Reading a Minibinder Interface on a Putative Zinc Protease, Mutation by Mutation

F18 is the most distinctive residue of this site: an exposed aromatic ring on a short helix of the target, a putative ATP-dependent zinc protease domain-containing protein from Cytophagales. Beside it runs a target strand, F66 to T69, and acidic E17 and D71 lie nearby. The binder is a 75-residue minibinder. Its strand 2 pairs with the target strand through backbone H-bonds from V35 and V37, while F34 and V36 pack on F18. Its first helix covers F51, H53, W55 and F66, and its N-terminal loop meets E17. Every structure and every binding outcome here is computed; none has been measured.

Target sequence: MSQHQIIGAAEIVDFPEFNWLKVKARIDTGARTSAMHCTKINLQKAEKGEFLHFWLQPDDSGQARFFTTSDFEEKEVKSSFGTTERRFTIKALIVIGQKRIRGKFTLTNREKMSYPILIGRNFLRNRFLVDVSRNNVKMTQ

Starting design: MKRSITEIFPRATMKELVEKAKRLNEEFIPYKIFVVVNKNENGKLEITVDPDEDESDELMEEIKKFLKELKEEEQ

Computed backbone of the complex, before any changes:
């Protein structure tokens, strides 16, 4: 029954396909889905198709990162104020602990996030046990 | 195991490189690639391209060739 790896309330993760390594992530068992904290999310229409552009919030190094891709999903959702908002998701390969997992991240601009990445149950289910008393659980080979 | 391609653009501004990244993304339709503009540890701007799930040597070489052309525009 103990096939789950233990991780903490916060972890250092990697996005190797983006050459984005040692990224701080909050582990949130209360969130169904995962998120990337972004700014300036823009959908551009061009002759060959639609492209999503977005900027990640700078990390502790202060570095801005710009992304552009045609590999995204779009959904309209109703806000708590009754307005319609557009929500974008991308898929990305993330390394958490010793597991390589491809899954969806919602692009969001939440001013309360202290971490650029929030990991929800879509990555945690059937893979991890979360020890809320620890951070950055170290794994031996 | 890592298939991403990274090229450093030592003389580009962020605005210039963002525009180059957009052109690169458009060039490689129908492949659904990700293009990331970042500043490396030495303070130089770089473009990283994450190719589609496909790993053909042909696709990788075409991406490298296009990146080299974009870099030569700096001259």
């Amino acid at each position: 029954m103990s096939q789950h790896q233990i991780i903490g309330a916060a972890e250092i993760v990697d996005f190797p396909e983006f050459n984005w390594l040692k990224v701080k992530a909050r582990i949130d068992t209360g969130a169904r889905t995962s998120a990337m904290h972004c700014t300036k999310i823009n959908l551009q229409k061009a002759e060959k198709g639609e492209f999503l552009h977005f900027w990640l919030q700078p990390d502790d190094s202060g570095q801005a990162r710009f992304f552009t891709t045609s590999d995204f999903e779009e959904k309209e959702v109703k806000s708590s104020f009754g307005t319609t908002e557009r929500r974008f998701t991308i898929k990305a390969l993330i390394v958490i602990g010793q597991k390589r997992i491809r899954g969806k991240f919602t692009l969001t601009n939440r001013e309360k996030m202290s971490y650029p990445i929030l990991i929800g149950r879509n990555f945690l289910r059937n893979r991890f046990l979360v020890d809320v008393s620890r951070n950055n659980v170290k794994m031996t080979q | 195991m890592k298939r991403s391609i990274t090229e450093i653009f030592p003389r580009a501004t962020m605005k210039e490189l963002v525009e180059k990244a957009k052109r690169l993304n458009e060039e490689f339709i129908p492949y659904k690639i990700f293009v990331v503009v970042n500043k490396n540890e030495n303070g130089k701007l770089e473009i990283t391209v994450d190719p589609d799930e496909d790993e053909s040597d042909e696709l990788m070489e075409e991406i490298k060739k296009f990146l080299k052309e974009l870099k030569e525009e700096e001259q």

Each variant below is compared with the best design so far, beginning with the starting design.

1. The first variant combines I29T, K32H and F34L. Together they are predicted to be very damaging, so the starting design stays. In it, I29 packs on the target's K48 and F51, K32 on D71, and F34 on F18, T69, D71 and I90. The model gives the variant no reliable placement, so its new contacts can't be read. Losing the F34 ring may matter, but the three mutations can't be separated.

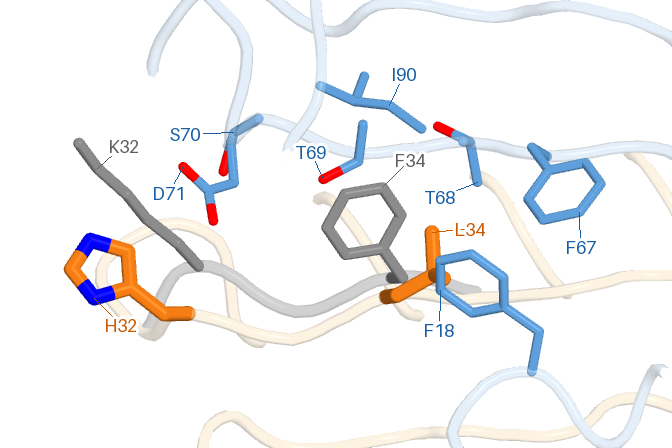
Close-up of F34L and K32H laid onto the earlier design's pose, with old side chains gray, new ones orange and target residues, including F18, T69 and D71, blue. Here and below, any dashes link polar atoms that lie close in one sampled model; some don't hold up in repeat predictions, and the text doesn't count them.

2. Next come K32R, V36A and E46D. Computed binding goes down sharply, and none is kept. R32 still packs on D71 and adds a salt bridge, but A36 keeps F67 and loses F18, and D46 loses the H-bond that E46 makes to N19. N38 and T48 also lose packing, on R65 and N19. Alanine is probably too small to cover F18, though the blame can't be assigned within the trio.

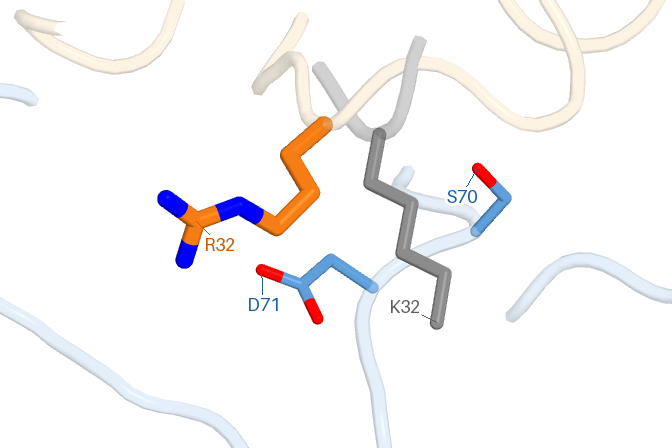
Close-up of K32R, with the target's S70 and D71.

3. P30E changes a loop residue that has no steady contact with the target. It is predicted to be advantageous and is carried forward. E30 makes no steady contact either; the differences are in its surroundings. I29 gains packing on G49 and a backbone H-bond to S70, and the N38 side chain gains an H-bond to the backbone of F18, while N25 loses one to the backbone of T68. Proline is rigid, so removing it may let the loop settle better.

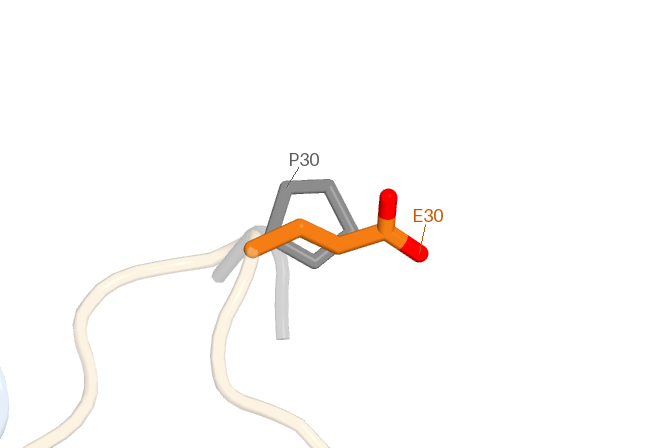
Close-up of P30E, where no target residue is close enough to be drawn.

4. E26R reverses a charge on helix 1. It is predicted to be tolerated, with binding essentially unchanged, and the best design so far keeps E26. Both side chains pack on the target's F51. That ring is uncharged, which may be why the sign of the charge matters little.

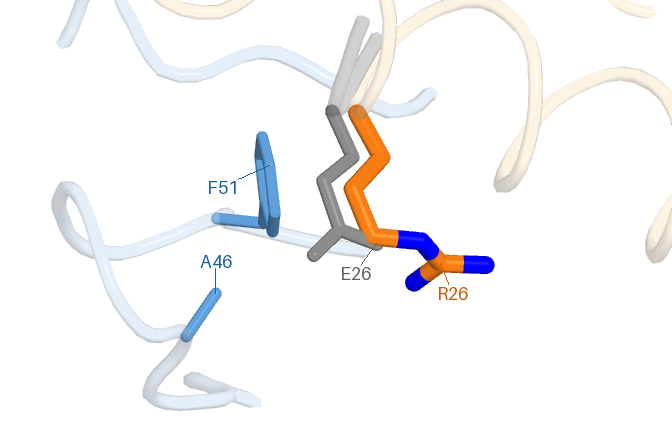
Close-up of E26R, with the target's A46 and F51.

5. T48W puts a large aromatic on strand 3. The variant is predicted to bind much more weakly and is dropped. T48 packs on F18 and N19; W48 loses both and instead makes a side-chain H-bond to the backbone of E17. Elsewhere, S4 loses its packing on E17, and N38 its H-bonds to the backbones of F18 and N19. Tryptophan is probably too bulky here.

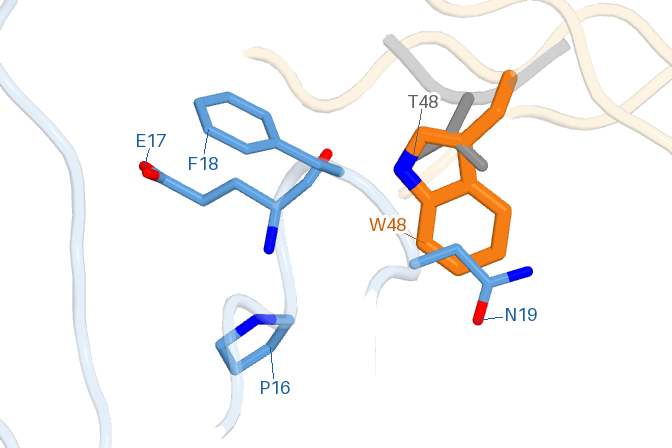
Close-up of T48W, with the target's P16, E17, F18 and N19.

6. I29Y, F34M and V36I arrive together. The variant is predicted to bind more tightly, and all three mutations are carried forward. Y29 keeps the contacts of I29 and adds packing on S70. M34 still packs on F18, T69 and I90, exchanging D71 for F67. I36 touches F18 and F67, just as V36 does. N38 loses its H-bond to the backbone of F18, while E26 gains a backbone H-bond to K48 and E53 packs on R102. The larger aliphatic at 36 may fill its space better, but the gain belongs to the set.

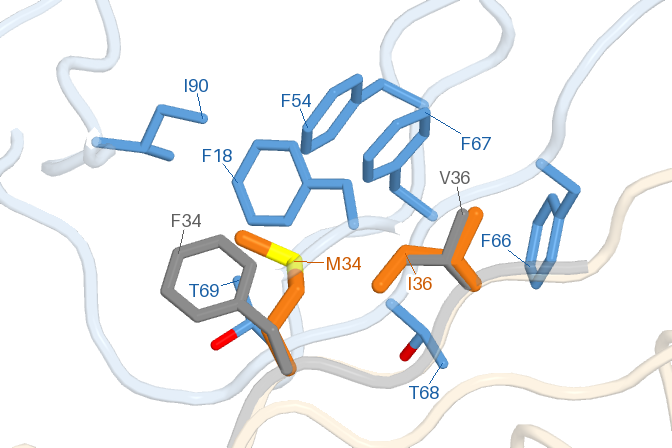
Close-up of F34M and V36I, with target residues including F18, F67, T69 and I90.

7. A21H, E27F and V35Y all introduce bulkier side chains. Together they are predicted to be severely damaging, and the best design so far stands. Before the change, A21 lies lightly against F66 and T68, E27 lightly against K48, and V35 packs on T68 and pairs with its backbone. The variant has no dependable predicted placement. Crowding is a plausible cause, but which mutation is responsible stays open.

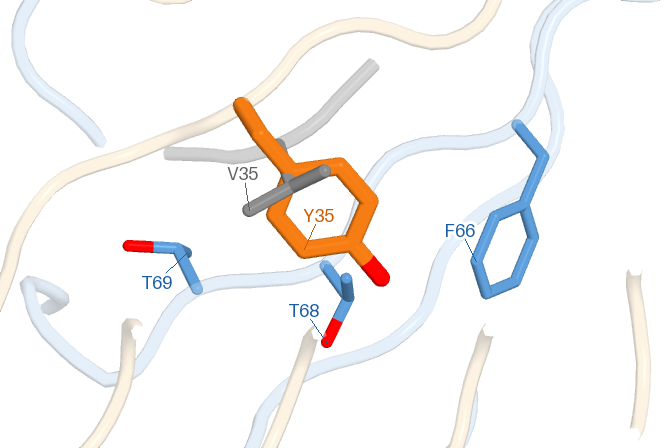
Close-up of V35Y laid onto the earlier design's pose, with the target's F66, T68 and T69.

8. I36Y tests an aromatic beside F18. Computed binding goes down by a large margin, so I36 remains. Y36 still packs on F18 and F67, and even adds packing on E17 and a side-chain H-bond to that residue's backbone. Meanwhile E46 loses its H-bond to N19, and E53 its packing on R102. The bulkier, more polar side chain probably fits poorly, despite its extra contacts.

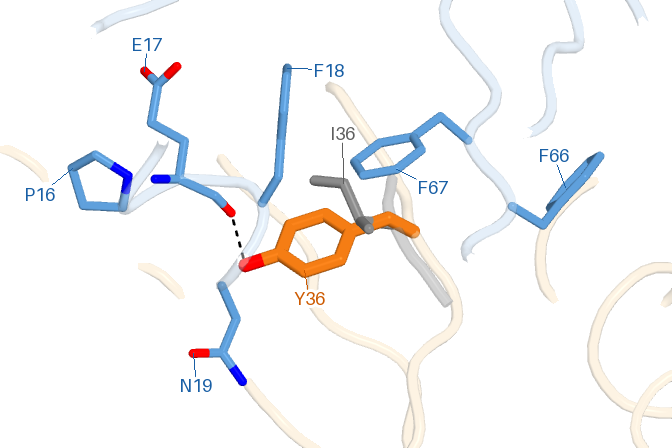
Close-up of I36Y, with target residues including E17, F18 and F67.

9. S4K places a positive charge near the target's acidic E17. It is nevertheless predicted to be damaging, and S4 is retained. K4 loses the packing on E17 and forms no salt bridge with it; its side chain H-bonds to the backbone of P16 instead. K39 gains a backbone H-bond to Q63, but M34 loses F18 and I90, and E46 loses N19. The long lysine may disturb a spot that suits a small residue.

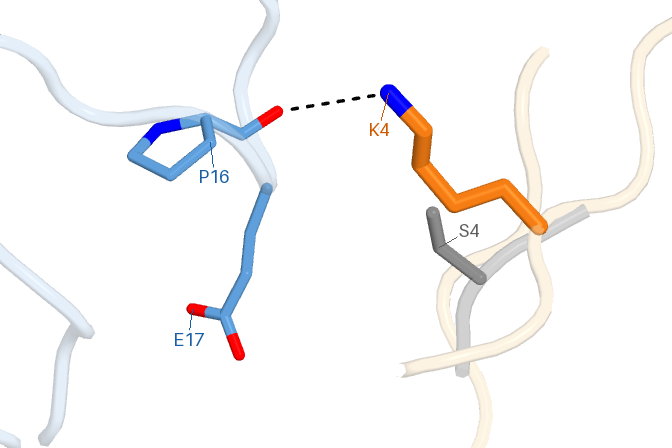
Close-up of S4K, with the target's P16 and E17.

10. E46G removes a whole side chain from strand 3. It is predicted to be advantageous and is carried forward. The H-bond from E46 to N19 goes, but K2 now H-bonds to N19 and no longer sits near the like charge of R102, while R3 and S4 gain backbone H-bonds to E17. N38 loses an H-bond to R65, and E53 its packing on R102. Glycine may simply leave the N-terminal loop more room.

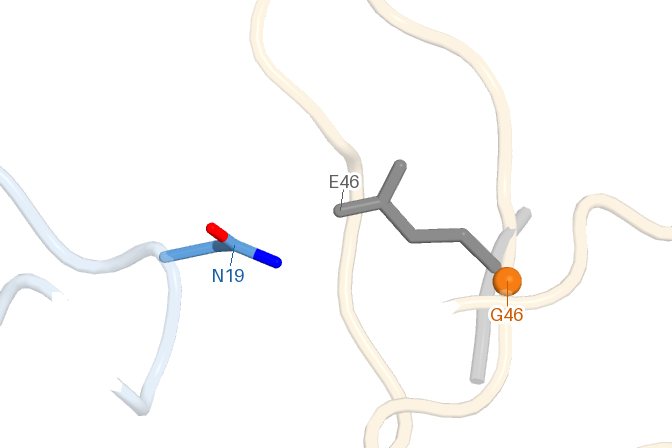
Close-up of E46G, with the target's N19.

11. M34S swaps a long nonpolar side chain for a short polar one. The variant is predicted to bind far more weakly and is rejected. M34 packs on F18, F54, F67, T69 and I90; S34 keeps only F67 and adds an H-bond to T69. N25 gains an H-bond to the backbone of T68, but the H-bonds from K2 to N19 and from R3 and S4 to E17 disappear. Serine is probably too small and polar for this greasy patch.

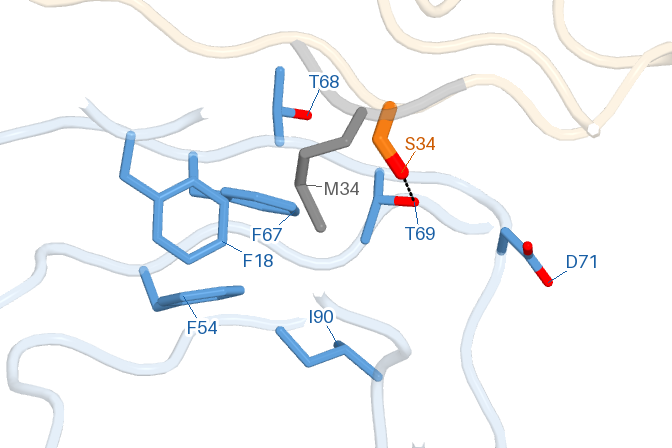
Close-up of M34S, with target residues including F18, F54, F67, T69 and I90.

12. I36L keeps the same atoms but moves the branch. Computed binding goes down, and I36 stays. Both side chains pack on F18 and F67, so the contacts don't explain the loss; the shape of the side chain may count here.

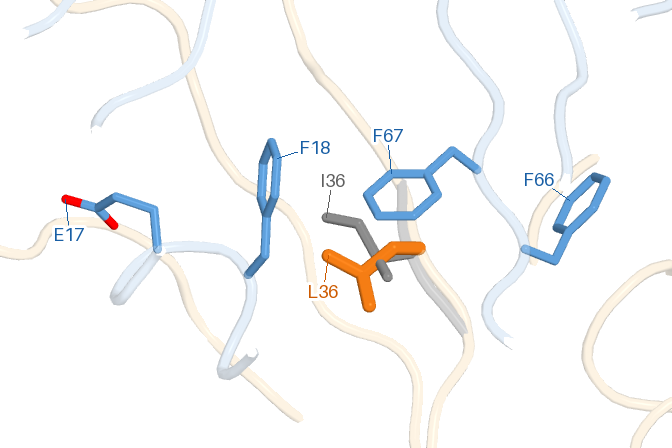
Close-up of I36L, with the target's E17, F18, F66 and F67.

13. K32E, V37L and N38Q are made together. They are predicted to be highly damaging, and none is adopted. K32 packs on D71, V37 packs on F66 and pairs with its backbone, and N38 packs on R65 while its side chain H-bonds to the backbones of F18 and N19. No trustworthy placement is predicted for the variant. A negative charge near D71 could repel, but the trio hides each mutation's share.

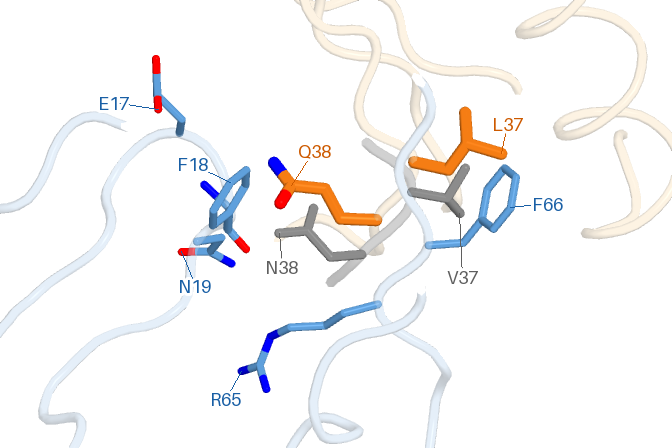
Close-up of N38Q and V37L, with target residues including F18, N19, R65 and F66.

14. N38L tests that asparagine alone. The variant is predicted to bind more weakly, so N38 is kept. L38 only grazes F18, N19, Q63, A64 and R65. N25 gains an H-bond to the backbone of T68, but those from K2, R3 and S4 to N19 and E17 are lost. Leucine's side chain can't H-bond, which probably costs the links to F18 and N19.

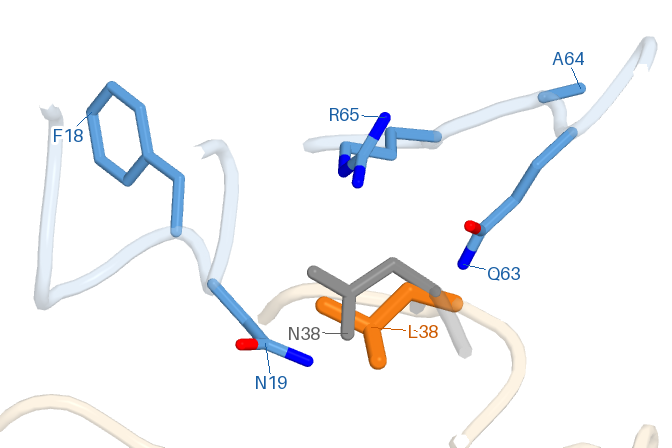
Close-up of N38L, with the target's F18, N19, Q63, A64 and R65.

15. K39D reverses a charge at the far end of strand 2. It is predicted to be damaging, and K39 remains. Both residues pack on Q63, so the local contact doesn't account for the drop. N25 gains an H-bond to the backbone of T68 and T48 packs on N19, yet the K2, R3 and S4 H-bonds vanish again.

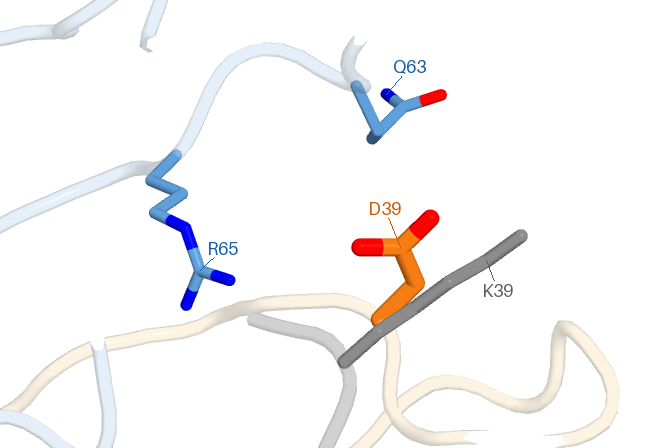
Close-up of K39D, with the target's Q63 and R65.

16. V18I, K22H and K39Y form the next variant. Computed binding falls steeply, and all three are discarded. I18 still packs on W55 and F66, and Y39 on Q63. H22 gains an H-bond to H53 but loses F66. E30 gains a salt bridge with K48, while E26 H-bonds to the backbone of E47 despite the like charge there. The K2, R3 and S4 H-bonds are lost. The shorter histidine may reach less of the surface, but the effects can't be separated.

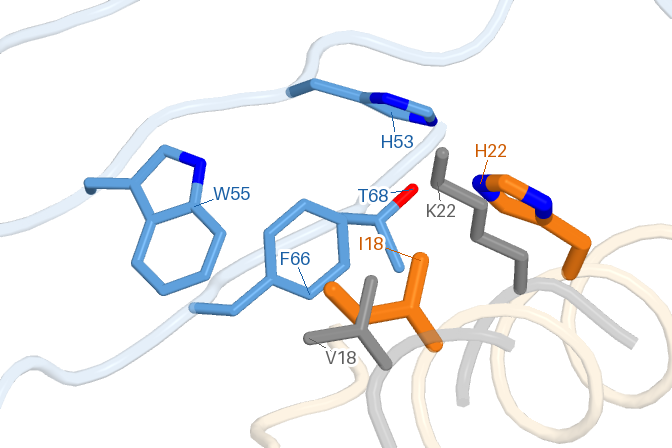
Close-up of K22H and V18I, with the target's H53, W55, F66 and T68.

17. N25Q lengthens a helix 1 side chain slightly. It is predicted to be damaging, and N25 stays. Q25 still packs on F51, T68 and T69, but its H-bond moves from the side chain of T68 to the backbone. The K2, R3 and S4 H-bonds disappear once more. The extra length may be enough to upset the fit.

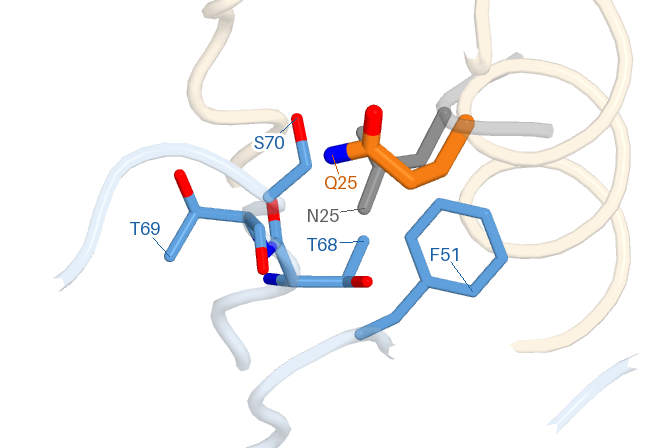
Close-up of N25Q, with the target's F51, T68, T69 and S70.

The overall best is therefore the design carrying I29Y, P30E, F34M, V36I and E46G, predicted to bind far more tightly than the start.

Final design: MKRSITEIFPRATMKELVEKAKRLNEEFYEYKIMVIVNKNENGKLGITVDPDEDESDELMEEIKKFLKELKEEEQ

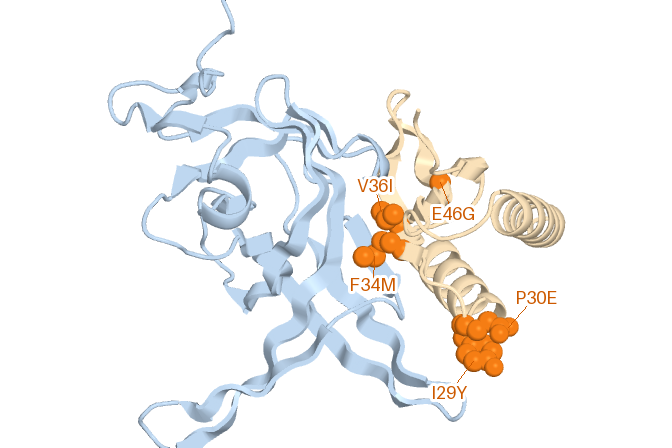
The whole final complex, with the target pale blue, the binder pale orange and the side chains that differ from the start shown as orange spheres.

What does this target want from a binder? The predictions favor a strand paired with F66 and T68, with nonpolar side chains facing F18 and F67. Position 34 calls for a long nonpolar residue: methionine does well within a group, and serine alone fails. Position 36 favors isoleucine; leucine and tyrosine each lose on their own, and alanine loses in a group. At 38, asparagine's H-bonds to the backbones of F18 and N19 look worth keeping, since leucine is worse. Small polar residues suit 4 and 48, where lysine and tryptophan respectively fail. N25 and K39 are also best left alone, though the reason at 39 is unclear. Glutamate is preferred to proline at 30 and glycine to glutamate at 46, while 26 accepts either charge. Tyrosine at 29 and a positive charge at 32, near D71, are reasonable choices, but only grouped mutations test them. Above all, avoid bulk beside F18 and small polar residues in the greasy patch, and don't judge a mutation by its own contacts alone: several losing variants keep theirs.